The target is a CAP domain-containing protein from Mycobacterium genavense.

Target sequence: MYTAQRQNGCTTEPRLDGRLEEAARRHTDDVLNNPQLDGDLGTDGSTPSIRAEQAGFVGKVAETVAINPALSITGIEILNQWWWNPPLRAIMQDCSNTATGVWSANSLTRSVVVAVYGQPGTP

Starting binder sequence: SYPFFNEKMNKVVKKFAEELIEKLKKKIEKEDSEEERKNYKIAKKVLKTLEKAEKNGLDEKLIEEAFSLFDELGISPWFFIILFLIKNN

Computed backbone of the complex, before any changes:
């Protein structure tokens, strides 16, 4: 049984969603190839919601982005960038985000992780 | 009970525990405190518990103990669900 999810009021773990995964992949590649990007806005002006919609997802969307100036990104770095960052921790803990998709990519000098969290639009 | 917890998840969580132990060790060397020493001991116990769980078929009670210890560190199983997805995308 999902004891920790119950402690946060959540009843189920999030489901992997290929549409949110595609949105995550798109932004991951964009951030990896465009070092001036440091957040949710893409080079084409796209937002997390726009990217998810264009991938076919219907619903509210949130996003967390981690960037590390190294070949890889550790769990400790994710902890520091997301879990110990209150606005991002709130996204990770939001029980309404029943769908998710993640993507990671790297170069020799940069690692990027994007997680997209979705609330499907039909109750 | 943690039905999402499998051998792949255990490897991700064990690696995290190892990294946490190293971070805390360096932190204590720089600025020794009772709180950091307590956290270091908890992190080491987590790793030992996860290693024991691995040897005992991911025993439910051992996994529950490990997550209880993480909770003392302020880290919930929800974080590890997301971390697992990141490491296995």
């Amino acid at each position: 049984m999902y004891t920790a999810q119950r402690q946060n009021g959540c009843t189920t773990e999030p489901r992997l969603d290929g549409r949110l995964e595609e949105a995550a992949r798109r932004h991951t590649d964009d951030v990896l190839n465009n070092p001036q990007l440091d957040g949710d806005l893409g080079t084409d002006g796209s937002t997390p919601s726009i990217r998810a919609e264009q991938a076919g997802f219907v619903g509210k969307v949130a996003e967390t982005v981690a960037i590390n100036p190294a070949l890889s990104i550790t769990g400790i770095e994710i902890l520091n960038q997301w879990w110990w960052n209150p606005p991002l921790r709130a996204i990770m803990q939001d029980c309404s985000n029943t769908a998710t998709g993640v993507w990671s990519a790297n170069s020799l000098t940069r690692s990027v992780v994007v997680a997209v969290y979705g609330q499907p639009g039909t109750p | 009970s943690y039905p999402f917890f499998n051998e792949k998840m255990n490897k991700v969580v064990k690696k995290f525990a190892e990294e946490l132990i190293e971070k805390l060790k360096k932190k204590i060397e720089k600025e020794d405190s009772e709180e950091e020493r307590k956290n270091y001991k908890i992190a080491k116990k987590v790793l030992k518990t996860l290693e024991k769980a691995e040897k005992n078929g991911l025993d439910e009670k051992l996994i529950e103990e490990a997550f209880s210890l993480f909770d003392e560190l302020g880290i919930s199983p929800w974080f590890f669900i997301i971390l697992f997805l990141i490491k296995n995308n």

Every structure and outcome here is a computer prediction, and none has been measured.

The first step, I75A, is predicted to be strongly deleterious. In the parent, here the starting binder, I75 lies in a loop and rests against the target's L79 and W84. With alanine, the binder can no longer be placed reliably on the target. A lone methyl group probably cannot reach across this hydrophobic patch, and I75 stays.

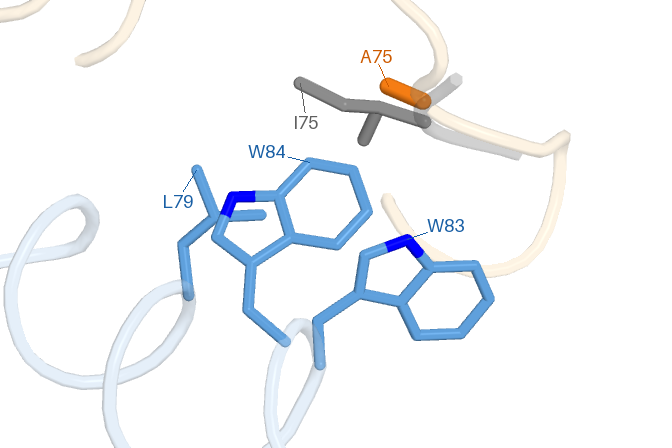
I75A, with the variant laid onto the parent's pose, showing the old side chain in gray, the new one in orange and target residues L79, W83 and W84 in blue. Only one of the repeated predictions is pictured each time, with dashes for its possible hydrogen bonds; the text follows the consensus of the predictions, so the two can differ.

P3S is predicted to be neutral. P3, in the binder's N-terminal loop, touches the target's Y2, while serine finds no consistent partner. That contact appears dispensable, but with nothing gained the parent is unchanged.

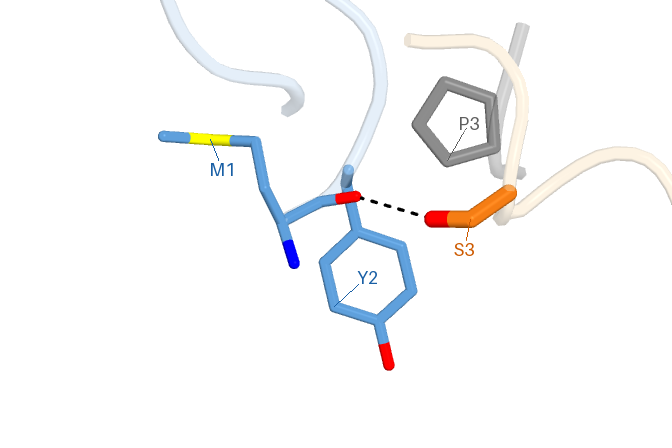
P3S beside target residues M1 and Y2.

L83Q comes out far behind in the prediction. The binder's L83, on helix 4, sits against the target's G75, and with glutamine the binding mode becomes uncertain. Glycine has no side chain, so a neighbor can lie close to the backbone there. Leucine probably covers this spot better than a polar amide that would have to shed water, and it is kept.

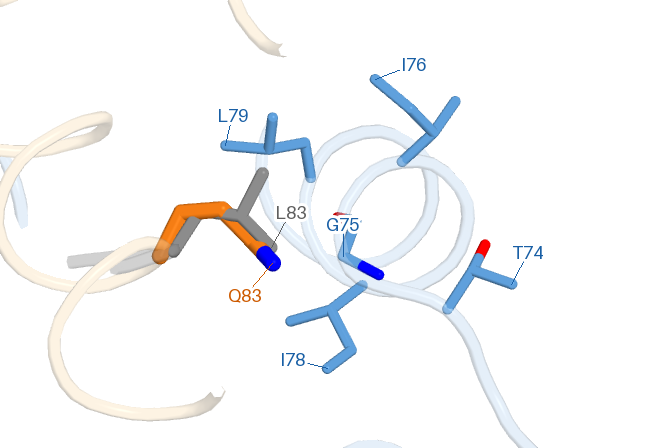
L83Q with target residues T74, G75, I76, I78 and L79.

With I86E, the binder ranks far lower. I86, also on helix 4, nestles among the target's I78, W82, V102 and V113, and the glutamate variant has no dependable placement. The likely cost is burying a negative charge among nonpolar side chains, so isoleucine remains.

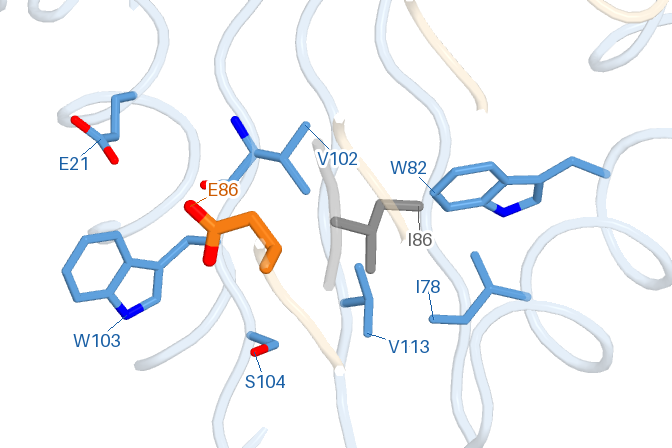
I86E among target residues E21, I78, W82, V102, W103, S104 and V113.

F16W is expected to give a weaker binder. F16, on the binder's helix 1, covers the target's G75, I76 and L79. Tryptophan keeps I76 and L79, reaches W83 and hydrogen bonds to N80, but the binder shifts. Its K15 now meets the target's I76 and its L20 meets W83 and W84, while its E19, L20 and K23 all lose their hold on I76. The larger ring seems to displace the helix at a cost the new contacts do not repay, and F16 stays.

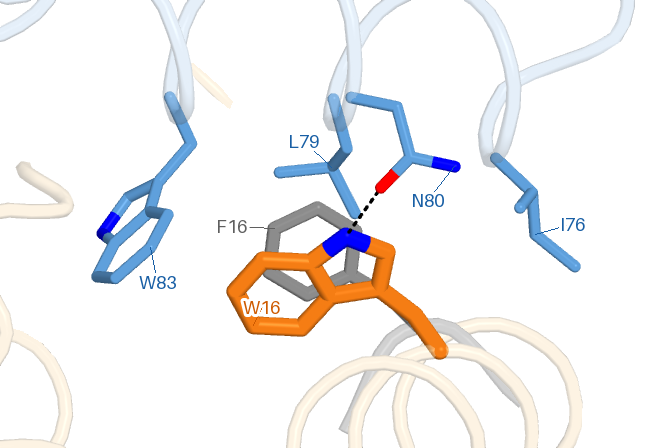
F16W, with the parent laid onto the variant's pose, near target residues I76, L79, N80 and W83.

In the next step, K23Y is predicted to bind more tightly. K23, on helix 1, lies against the target's I76 and hydrogen bonds to N80, and tyrosine does both as well. Elsewhere, the binder's L85 loses touch with the target's V102. The contacts alone do not explain the gain, though a rigid ring may cover I76 better than a flexible lysine chain. The K23Y variant becomes the parent.

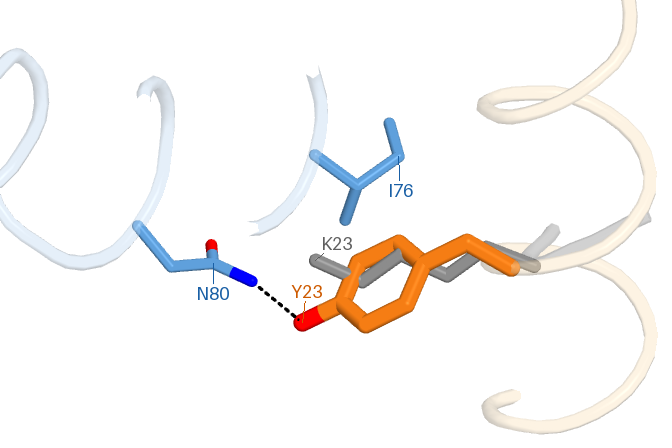
K23Y next to target residues I76 and N80.

W78R ranks higher than this new parent. The binder's W78, on helix 4, touches the target's C10, E13, P14 and Q93 and hydrogen bonds to the backbone of M92. Arginine keeps C10 and the M92 bond, gives up the rest, and adds a hydrogen bond to the backbone of T12. Nearby, the binder's I81 gains the target's T11, and its L85 gains P14. A long side chain with several hydrogen bond donors plausibly suits the exposed backbone carbonyls here. R78 is carried forward with Y23.

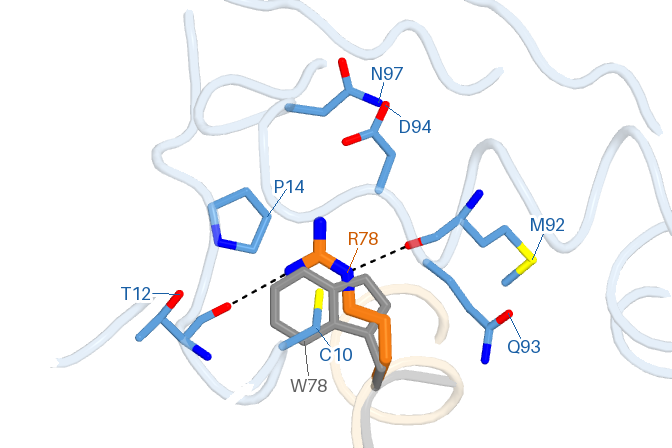
W78R among target residues C10, T12, P14, M92, Q93, D94 and N97.

F16Y is predicted to be strongly deleterious. Tyrosine still meets the target's G75 and I76 but loses L79, and a new hydrogen bond from the binder's R78 to the backbone of the target's N97 does not compensate. The added hydroxyl may fit poorly against this nonpolar surface. Together with F16W, this suggests a site with little tolerance for a larger or more polar ring, and phenylalanine is retained.

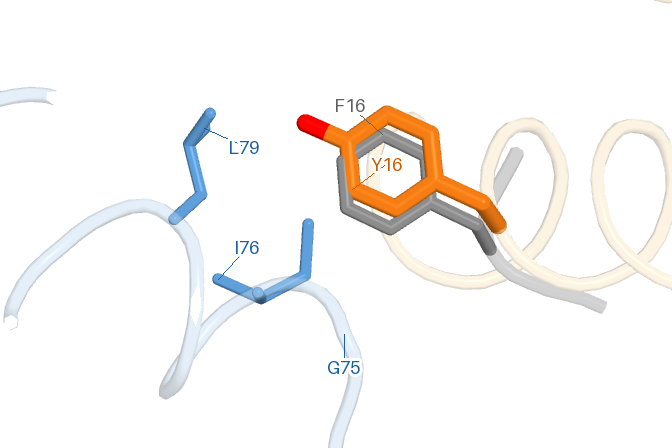
F16Y with target residues G75, I76 and L79.

L73W comes out behind in the prediction. The binder's L73, on helix 3, only grazes the target's W84, and tryptophan does no more. The binder's F4 also loses contact with the target's E13. The extra bulk adds nothing to the interface, but the contacts give no clear reason for the drop. The mutation is set aside.

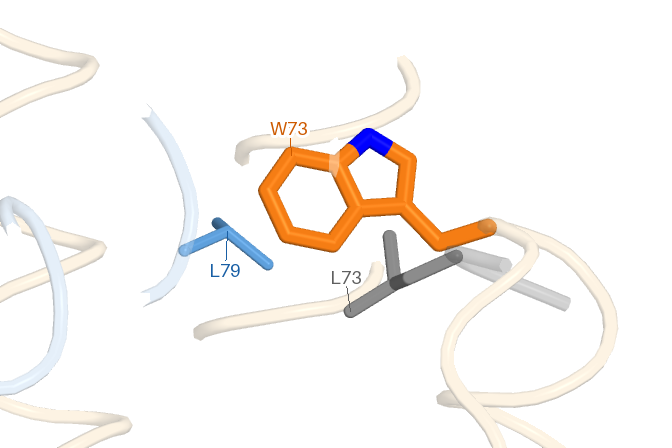
L73W near target residue L79.

F79N is expected to make a much weaker binder. The binder's F79, on helix 4, lies against the target's I78, L79 and W83, and with asparagine no convincing complex emerges. A short polar side chain probably leaves this hydrophobic surface poorly covered, so the parent stands.

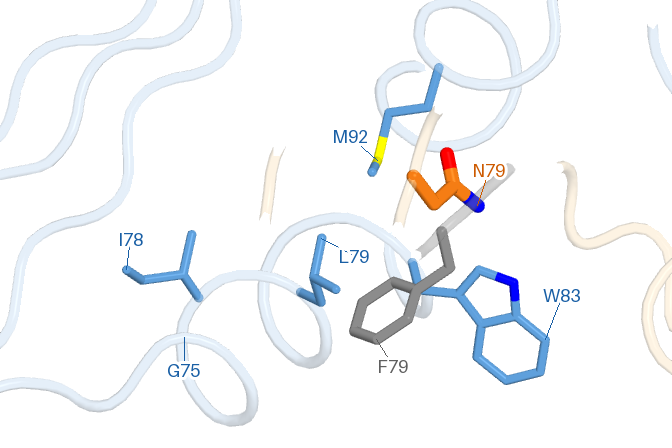
F79N facing target residues G75, I78, L79, W83 and M92.

At the same position, F79L ranks lower than the parent. Leucine keeps the target's W83 but no longer reaches I78 or L79. The binder's R78 picks up the target's W83 and Q93, while its I82 loses Y117. The penalty is smaller than with asparagine, which suggests that nonpolar character helps but that the reach of the aromatic ring matters too. F79 stays.

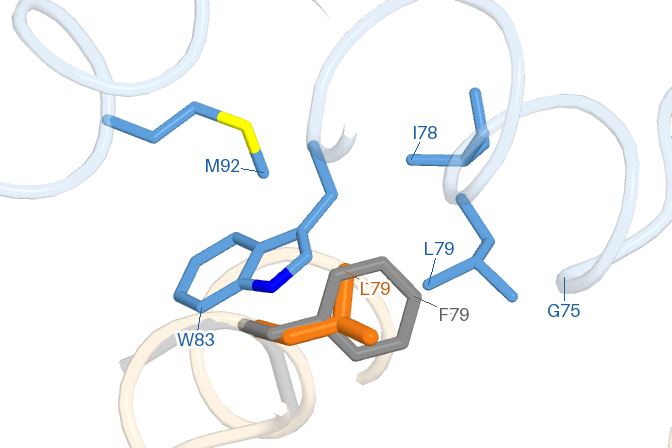
F79L facing target residues G75, I78, L79, W83 and M92.

N89H leaves the prediction essentially unchanged. N89, the binder's C-terminal residue, touches the target's V102, and histidine extends along that strand to W103 and S104. Added contacts at a chain end, which is probably mobile, need not be worth much. The mutation is not adopted.

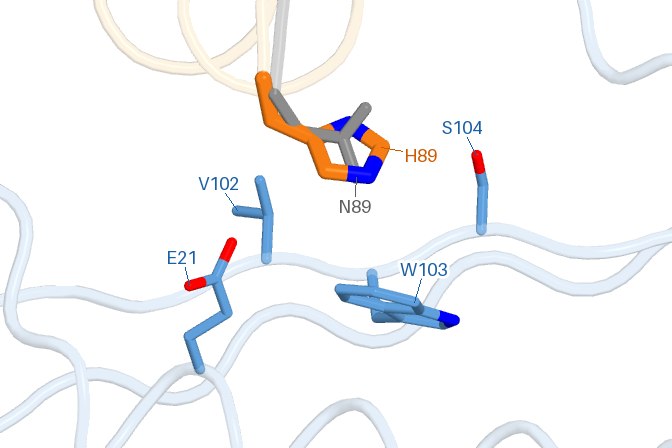
N89H beside target residues E21, V102, W103 and S104.

I81H is predicted to be neutral. The binder's I81, on helix 4, rests on the target's T11 and E13, while histidine meets E13 and P14. The binder's R78 trades its backbone bond to the target's T12 for one to D94 and gains P14, and the binder's G74 backbone bonds to the target's R89. Meanwhile, the binder's F4 and L85 lose E13 and P14, respectively. These exchanges appear to cancel, and I81 is kept.

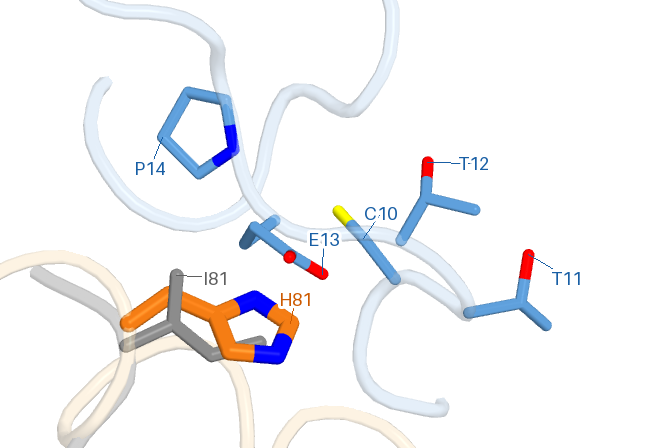
I81H along target residues C10, T11, T12, E13 and P14.

N89I ranks about level with the parent. Isoleucine leaves the target's V102 for I73, T74 and G75. The binder's K87 loses its hydrogen bond to the backbone of I73, and its L85 loses P14. As with histidine, the terminus finds different partners with no net effect, so N89 remains.

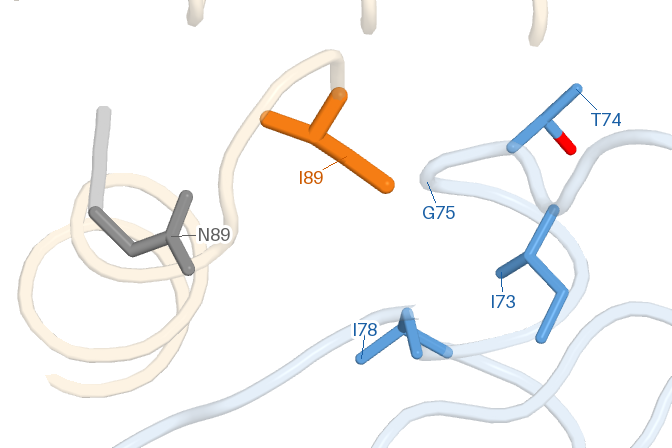
N89I, with the parent laid onto the variant's pose, near target residues I73, T74, G75 and I78.

R78F is predicted to bind more weakly. Phenylalanine keeps the target's C10 and touches Q5, W83 and Q93, but cannot make arginine's hydrogen bonds to the backbone of T12 and M92. The binder's I81 and L85 also lose the target's T11 and P14. Both aromatic residues tried here trail arginine, which supports the inference that bonding to the backbone matters more than ring surface. R78 stays.

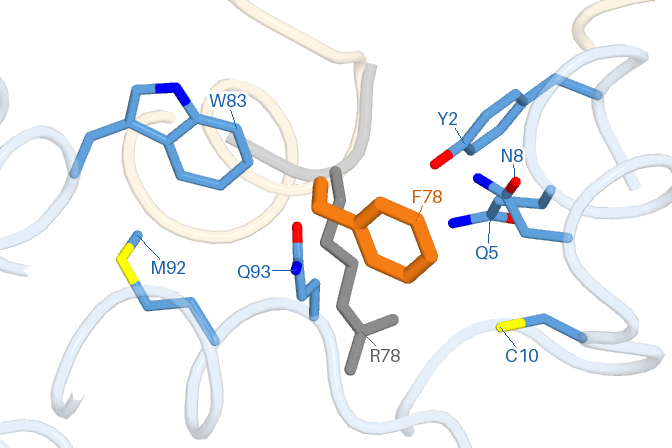
R78F among target residues Y2, Q5, N8, C10, W83, M92 and Q93.

L85I comes out even in the prediction. The binder's L85, on helix 4, touches the target's P14 and L16, and isoleucine keeps both while adding T100 and V102. Either aliphatic shape seems to serve, and the parent is unchanged.

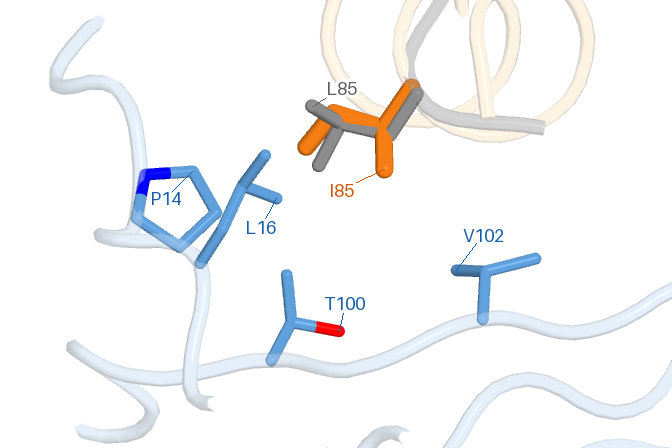
L85I with target residues P14, L16, T100 and V102.

The best design overall carries K23Y and W78R. It ranks far higher than the starting binder, and its interface is predicted with confidence.

Final binder sequence: SYPFFNEKMNKVVKKFAEELIEYLKKKIEKEDSEEERKNYKIAKKVLKTLEKAEKNGLDEKLIEEAFSLFDELGISPRFFIILFLIKNN

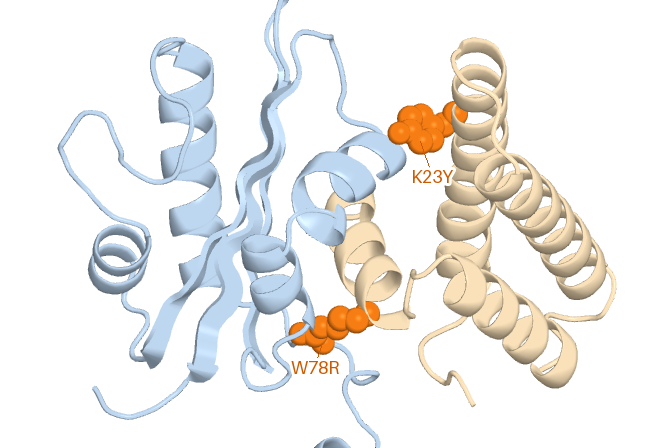
The final complex, with the target in pale blue, the binder in pale orange and the side chains that differ from the start as orange spheres.

The predictions favor a binder that covers the target's hydrophobic surface from G75 to W84 with well-fitted nonpolar side chains. Binder positions 16, 75, 79, 83 and 86 carry this interface. Phenylalanine is preferred at 16, over the target's G75, I76 and L79, and at 79, against I78, L79 and W83. Isoleucine suits 75, against L79 and W84, and 86, against I78, W82 and V113, while leucine suits 83, over G75 and I78.

Around that core, the predictions favor tyrosine at binder position 23, lying on the target's I76. Its hydrogen bond to N80 is absent from the final model, so the ring may be what counts. At 78 they favor arginine, which can hydrogen bond to the backbone of the target's T12 and M92. Binder positions 3, 81, 85 and 89 tolerate the mutations tried without gaining from them.

The changes predicted to weaken binding, and so to avoid, are polar or charged side chains at binder positions 79, 83 and 86, smaller ones at 75 and 79, larger rings at 16, tryptophan at 73, and an aromatic ring in place of R78.